# Nanobody mutants modelled against phosphopantetheine adenylyltransferase

The target was phosphopantetheine adenylyltransferase from Symbiobacterium thermophilum, an enzyme of coenzyme A biosynthesis. The site combined helices, short stretches of strand and several loops, and presented both nonpolar and charged side chains.

Target sequence: MIKAVCPGSFDPVTLGHLDIIERAARTFDEVVVAVLTNPRKEPLFTVEERLEMLREATKHIPNVSVAAADGLLVDFARQQGCRVIVKGLRPIQDFEYEWQMGAVNRQLDGNIETCFLMSRIEYAHLSSSIVRELAYFGRPTEGLVPPFTARRLREKFAKTQP

Starting nanobody: QVQLQESGGGLVQAGGSLRLSCAASGTLFGIDSTGWYRQAPGKERELVASIWSFGFTLYADSVKGRFTISRDNAKNTVYLQMNSLKPEDTAVYYCAVRKMVDLFKDDDYDYWGQGTQVTVSS

Here is the predicted structure of the unmutated complex.
Amino acid sequence: MIKAVCPGSFDPVTLGHLDIIERAARTFDEVVVAVLTNPRKEPLFTVEERLEMLREATKHIPNVSVAAADGLLVDFARQQGCRVIVKGLRPIQDFEYEWQMGAVNRQLDGNIETCFLMSRIEYAHLSSSIVRELAYFGRPTEGLVPPFTARRLREKFAKTQP
Amino acid sequence: QVQLQESGGGLVQAGGSLRLSCAASGTLFGIDSTGWYRQAPGKERELVASIWSFGFTLYADSVKGRFTISRDNAKNTVYLQMNSLKPEDTAVYYCAVRKMVDLFKDDDYDYWGQGTQVTVSS
């Protein structure tokens, strides 16, 4: 039995993320979607909000669970019984950085491997960043994020639009 | 490691124009977007315009039609052409670059310039 972790900020979750999570769930026996925090950045959504959106997006996938992660990713993976870290890979991604991070993680725990799943071409340019900017400027996000997430984005910016 | 240098700010009368430049150097592979922010005294920093790696551009409503963001790949420079300037455009303008790390980890802006002052007199 192989358990994997899909770590990310998920601020918010997109259809590109969901595609990778679904494919990971078909590849591994269990998948944990782990919400990470970046102390150098202020997120659009709280951890609790991101967990809610992720649970809604993945409720149809029986072998997926959602959790918040603190500290080092490899420590979280070990605590969850995960042997694999799954990441999505886009065509214009800085692969050298990801290679170095994967190498560091393996040095910290030699029993944990990093696996990359290739993004579908229709999601090659889709990121939480462009979704947040579209929503910030009042542009629709339907078709880019799950419907529950699109509603949460509209609500988040409805209070701050002048 | 990206270094950003803004230029082109200054004092201009209302109705005038300025062109800001953001020259990038260092390791430029993987840049996803470049944005221009501004911050007036006592105000929150706000995103004014952005240009994404595929040419897609976004503008705040307050500057749409007056400002144009563009990129010169040969010079590794992003420009903000500011026309029909108003006193409320007075601010320090910052450029920022976002690099793509992976699909799941999606940081907003990784590198910031030092800022250039734009002052629009009435």

Structures and outcomes alike came from computer prediction, not from an assay. Each mutant was built on and compared with the template, the best design up to that point. All mutations were in the nanobody, and numbering is sequential along each chain rather than by an antibody scheme.

## CDR3 and the interface rim

Tyr59Arg/Asp108Val altered CDR2 Tyr59, which grazed target Phe137, and CDR3 Asp108, which grazed target Lys41 and Ser129. In comparison with the template, the mutant showed essentially no change in predicted affinity. Arg59 made a backbone hydrogen bond to target Arg139, and Val108 remained at the fringe of Ser129. Neither original side chain had been closely engaged, which may explain the tolerance.

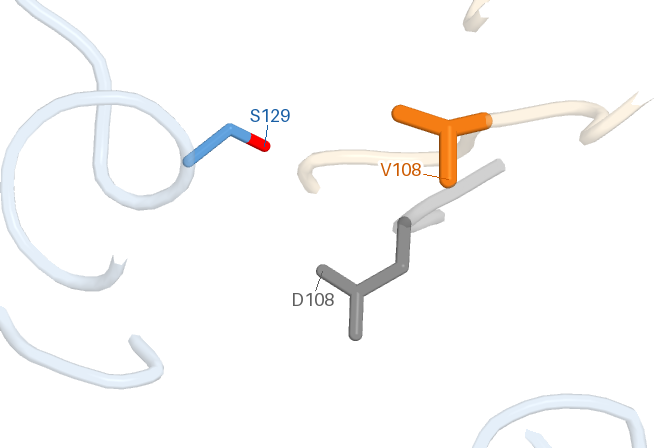
Asp108Val near target Ser129, with the template overlaid on the new pose, the old side chain in gray, the new one in orange and target residues in blue. Here and below, any dashes link polar atoms that lie close in one sampled model; a bond that most other predictions lack is treated as absent in the text.

Asp106Gln/Tyr109Gln changed two CDR3 residues. Asp106 packed against target Ser128 and Ser129 and hydrogen-bonded to the latter, while Tyr109 had no persistent contact. The modelled interaction was undisturbed. Gln106 only brushed target Ser9 and His17, and Gln109 brushed Arg40. The Asp106 hydrogen bonds thus appeared dispensable here, although a new backbone bond from framework Leu47 to target Tyr136 may have compensated.

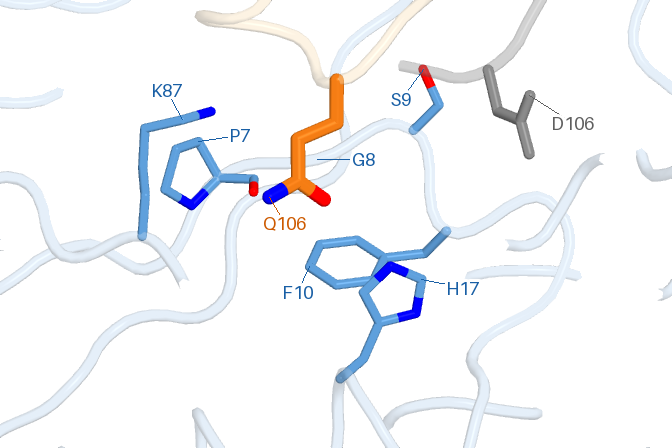
Asp106Gln among target Ser9, Phe10, His17 and Lys87, with the template overlaid on the new pose.

Tyr109Gly removed that same uninvolved tyrosine side chain. Predicted binding was on par with the template's. Gly109 likewise made no lasting contact, and nearby Asp107 gained a salt bridge to target Lys41. The ring seemed to contribute little in this background.

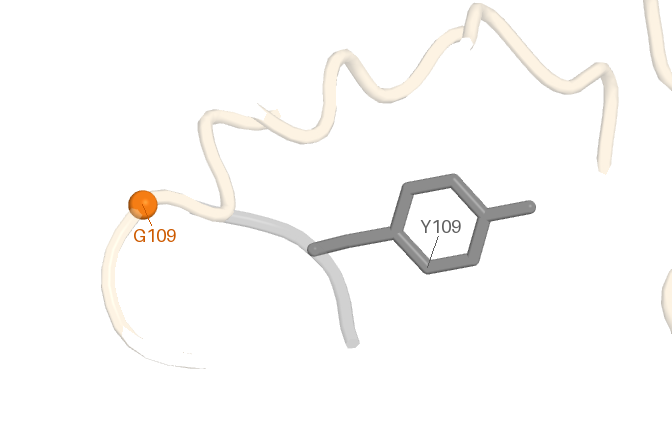
Tyr109Gly with the template overlaid on the new pose and no target residue close enough to be drawn.

Phe29Trp/Tyr59Trp enlarged CDR1 Phe29, which lay against target Asp94, and Tyr59, at the edge of target Phe137. The mutant showed about the same computed affinity as the template. Both tryptophans touched these partners only lightly, and binder Asp102 lost its salt bridge to target Lys87. Larger rings evidently found no additional surface to bury.

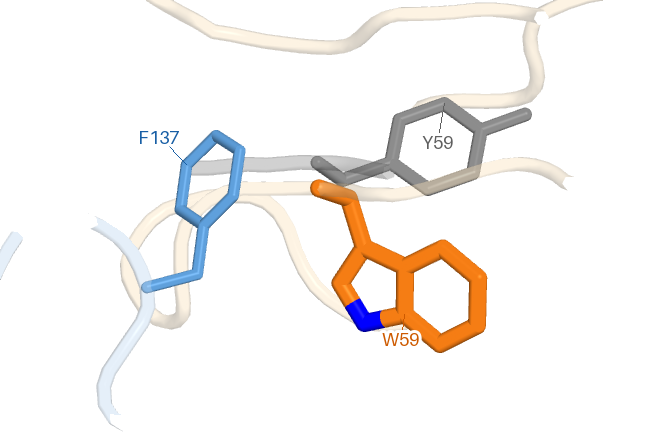
Tyr59Trp beside target Phe137.

## Contacts around target Lys87, Glu98 and Ser129

Phe56Leu/Lys105Glu replaced CDR2 Phe56, which packed against target Ile130 and Leu134, and CDR3 Lys105, which grazed target Ser9 and Tyr97. The predicted interaction was reinforced, and this mutant became the template. Leu56 kept only the Ile130 contact, while Glu105 formed a salt bridge with target Lys87. Reversing the charge near that lysine was a plausible source of the gain, but neither mutation was tested alone.

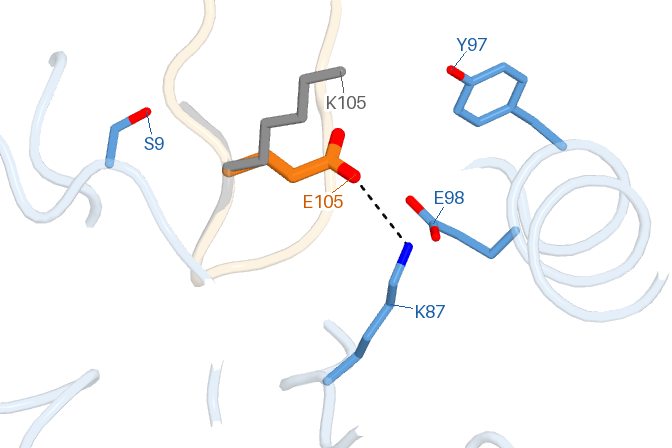
Lys105Glu with target Ser9, Lys87, Tyr97 and Glu98.

Asp102Gly removed a CDR3 carboxylate that rested against target Lys87 but also lay close to target Glu98. Binding was predicted to be better than the template's, and the mutation was carried forward. Gly102 made only glancing contact with target Asp94, Tyr97 and Glu98. Binder Val101 gained packing against Tyr97, and Leu47 engaged target Tyr136, although the salt bridge from binder Asp32 to target Arg90 was lost. Relief of repulsion from Glu98 was the likely benefit, perhaps helped by the backbone freedom of glycine.

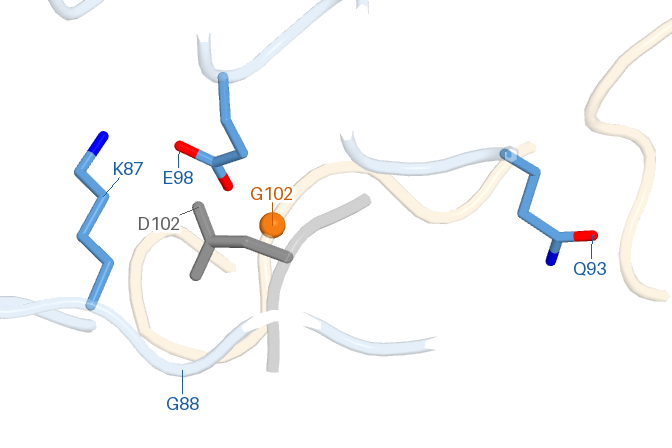
Asp102Gly with target Lys87, Gly88, Gln93 and Glu98.

Met100Ile changed a CDR3 residue that, in this template, lay against target Ser129. The mutant showed no appreciable change in predicted affinity. Ile100 kept the contact, suggesting that a branched nonpolar side chain served as well as a flexible one.

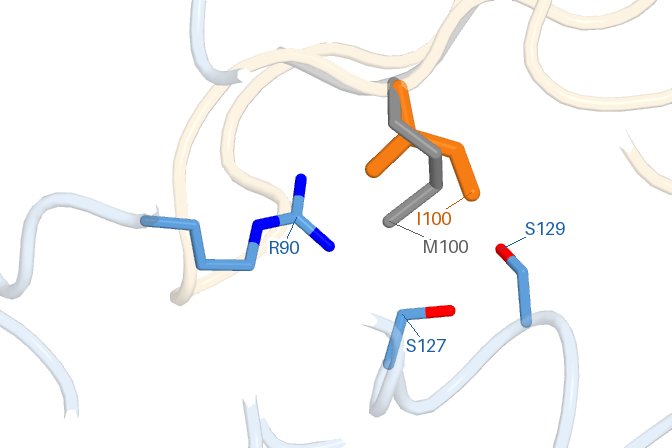
Met100Ile with target Arg90, Ser127 and Ser129.

Ser50Arg/Val101Ile altered CDR2 Ser50, which hydrogen-bonded to target Glu133, and CDR3 Val101, which packed against target Tyr97. The modelled interaction was severely undermined. Arg50 did form a salt bridge with Glu133, but binder Leu47 lost its hold on target Tyr136, and Trp52 its packing against Ser129. Ile101 only skimmed target Asp94 and Tyr97. A long arginine in place of a small serine may have crowded the neighboring contacts, though the two mutations were not separated.

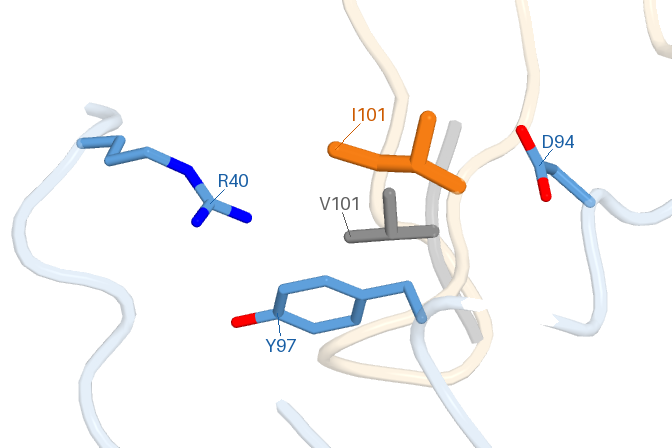
Val101Ile with target Arg40, Asp94 and Tyr97.

Gly30Asn/Asp107Ser replaced CDR1 Gly30, which had no steady partner, and CDR3 Asp107, then salt-bridged to target Arg40. Predicted binding was better than that of the template, and both mutations were retained. Asn30 remained out of contact, Ser107 made a backbone hydrogen bond to target Ser129, and binder Leu58 gained packing against target Glu133. Removing one charge from a run of acidic residues may have helped CDR3 settle, but an indirect effect of Asn30 was also possible.

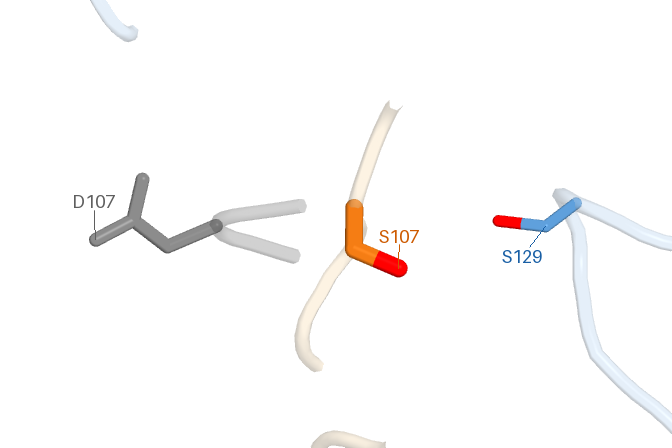
Asp107Ser beside target Ser129, with the template overlaid on the new pose.

## CDR1 and the surface near target Arg90

Asp32Glu lengthened a CDR1 side chain that had no consistent contact in this template. The mutant showed no change of note in computed affinity. Glu32 reached target Ser127 and hydrogen-bonded to it, but such a peripheral bond may offer little over hydration by water.

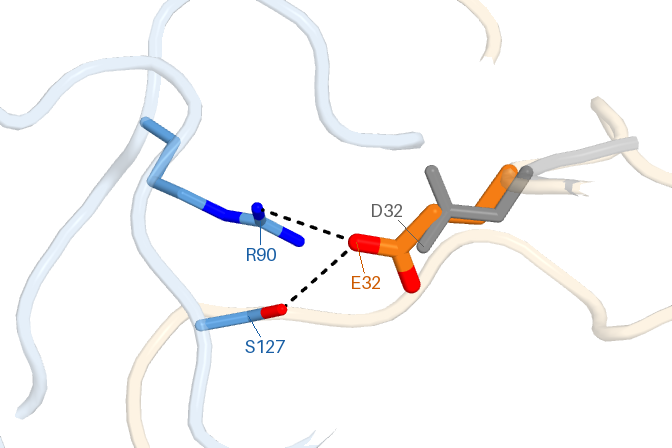
Asp32Glu with target Arg90 and Ser127.

Asp32Glu/Met100Ile paired that extension with replacement of Met100, which now rested on target Gln93. The predicted interaction was again undisturbed. Glu32 this time formed a salt bridge with target Arg90, and Ile100 packed against target Ile92 and Gln93. The switch of partner suggested that Glu32 was mobile rather than an anchor.

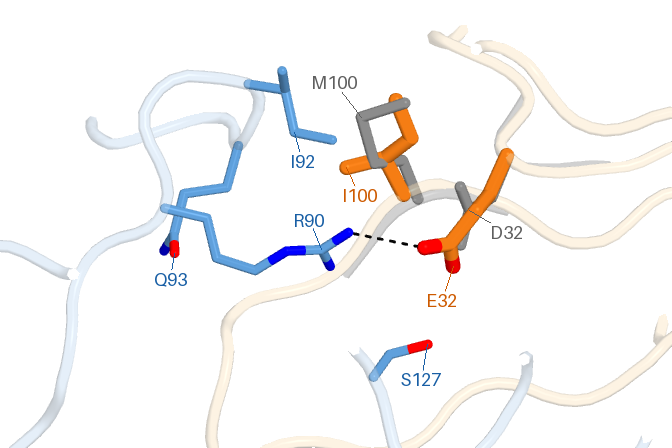
Met100Ile and Asp32Glu with target Arg90, Ile92, Gln93 and Ser127.

## The Glu133 helix and the body of CDR3

Leu58Arg/Asp106Glu changed CDR2 Leu58, which packed against target Glu133, Leu134 and Phe137, and CDR3 Asp106. The aspartate hydrogen-bonded to target Ser129, formed a salt bridge with Arg132 and lay near Asp11. Predicted binding was far worse than the template's. No reliable pose emerged, so new contacts could not be assigned. A charge on the nonpolar Leu134 and Phe137 patch was the likelier cause, since position 106 had accepted glutamine, albeit in an earlier template.

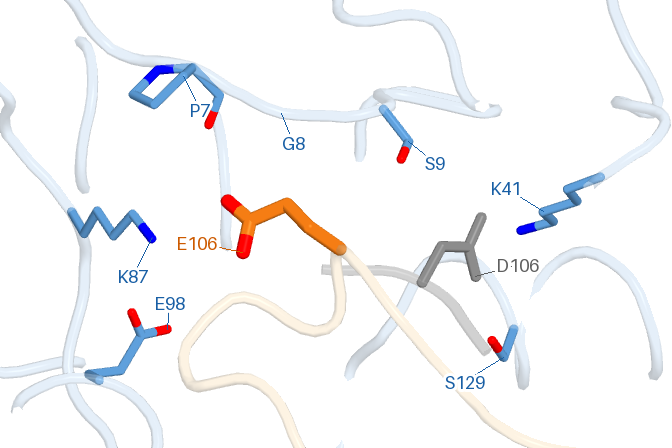
Asp106Glu laid onto the template's pose, with target Ser9, Lys41, Lys87, Glu98 and Ser129.

Asp32Glu/Val101Arg altered the unengaged Asp32 and Val101, whose backbone hydrogen-bonded to target Arg90. Compared with the template, the mutant showed about equal predicted affinity. Glu32 again bonded to target Ser127, and Arg101 preserved the Arg90 bond, as expected for a main-chain contact.

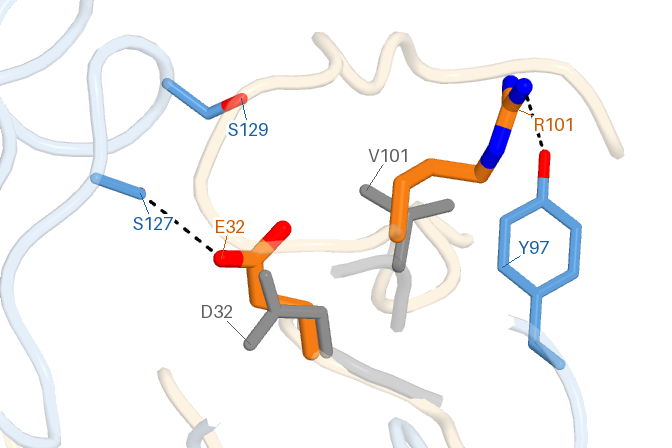
Val101Arg and Asp32Glu with target Tyr97, Ser127 and Ser129.

Met100Ile was also tested alone on this template, where the methionine lay against target Gln93. The modelled interaction was essentially unaffected. Ile100 packed against the same glutamine, consistent with a contact that accepted either shape.

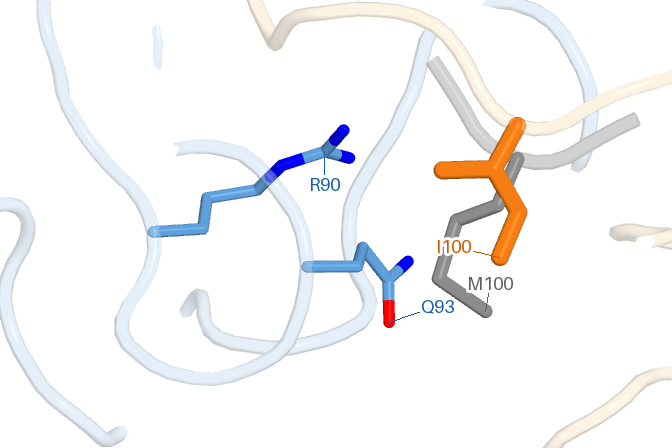
Met100Ile with target Arg90 and Gln93.

Leu58Tyr/Arg98Lys replaced the leucine on target Glu133, Leu134 and Phe137, together with CDR3 Arg98. The arginine packed against target Ser129 and formed a salt bridge with Glu133, close to the like charge of Arg132. Predicted binding was worse than that of the template. Lys98 kept the salt bridge, while Tyr58 packed against target Ile130, Leu134 and Phe137. Binder Leu56 lost Ile130, and Asp106 and Ser107 lost their hydrogen bonds to Ser129. The larger ring may have displaced Leu56 and the lysine may have disturbed CDR3, but their shares were unresolved.

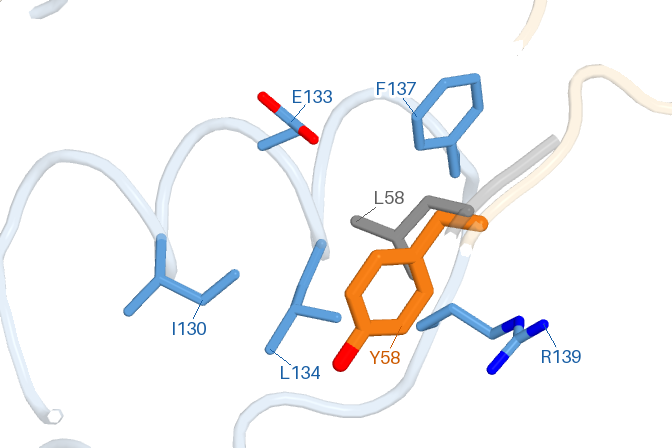
Leu58Tyr with target Ile130, Glu133, Leu134, Phe137 and Arg139.

Asn30Gly/Gly102Asp restored two starting residues. Asn30 had no steady contact, and Gly102 lightly touched target Arg90, Asp94 and Glu98. The mutant showed a loss of predicted affinity relative to the template. Gly30 made no contact either, whereas Asp102 packed against target Lys87 and Glu98, bringing the two carboxylates together again despite a backbone hydrogen bond. Binder Phe104 lost its packing against target Gly88, and Glu105 against Tyr97. This agreed with the isolated Asp102Gly result, although position 30 may also have contributed.

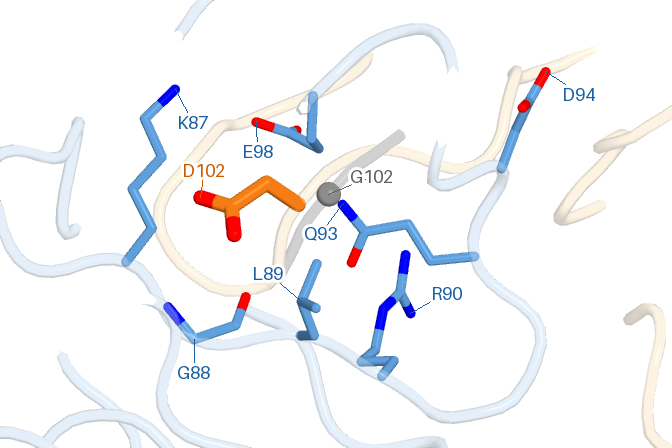
Gly102Asp with target Lys87, Gly88, Arg90, Asp94 and Glu98.

Val101Arg alone changed the residue whose backbone bonded to target Arg90. The predicted interaction was undisturbed. That bond persisted, and binder Glu105 gained a hydrogen bond to target Tyr97. Tolerance of so large a side chain suggested, across different templates, that Ser50Arg was the more damaging half of Ser50Arg/Val101Ile.

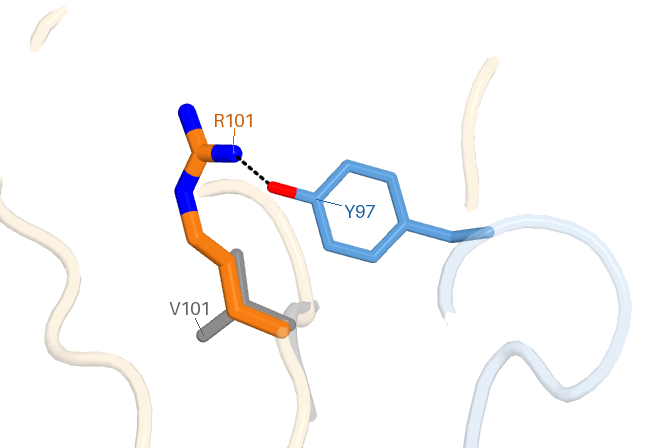
Val101Arg beside target Tyr97.

## The complete interface

The best design carried Gly30Asn/Phe56Leu/Asp102Gly/Lys105Glu/Asp107Ser. Its predicted binding was far better than that of the starting nanobody, and its interface was modelled with confidence.

Best design: QVQLQESGGGLVQAGGSLRLSCAASGTLFNIDSTGWYRQAPGKERELVASIWSFGLTLYADSVKGRFTISRDNAKNTVYLQMNSLKPEDTAVYYCAVRKMVGLFEDSDYDYWGQGTQVTVSS

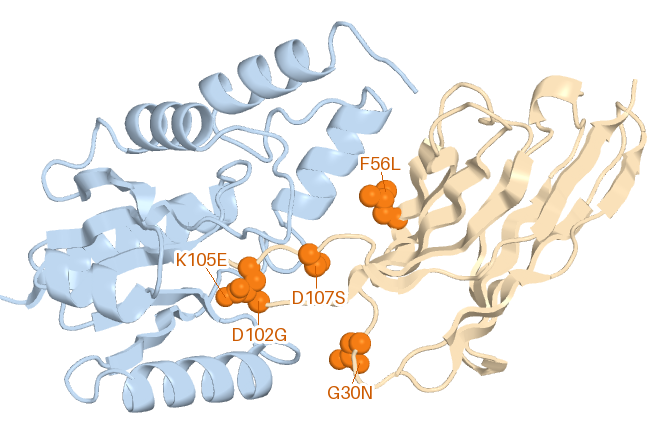
The whole complex, with the target in pale blue, the nanobody in pale orange and side chains that differ from the start as orange spheres.

The predictions favored a binder that engaged two surfaces. On the first, binder Leu47, Trp52, Phe54, Leu56, Leu58 and Ala60 laid nonpolar side chains along the target stretch from His125 to Phe137. Target Glu133 was held by hydrogen bonds from Ser50, Trp52 and Tyr109 and a salt bridge from Arg98. A small polar residue at position 50 and leucine at 58 were preferred, although the evidence came from double mutants.

On the second surface, binder Leu103 and Phe104 supplied nonpolar bulk, with the phenyl ring among target Cys6, Phe10, His17 and Ile20. Neither was mutated, so their importance rested on contacts alone. Around them, the predictions favored glycine at 102, a glutamate at 105 that paired with target Lys87, and serine at 107 in combination with Asn30. Binder positions 32, 59, 100, 101 and 109 tolerated the substitutions tried.

The features to avoid were aspartate at 102 beside target Glu98 and, less certainly, arginine at 50 and charged or bulkier residues at 58. Added hydrogen bonds or salt bridges at the rim did not by themselves improve predicted binding.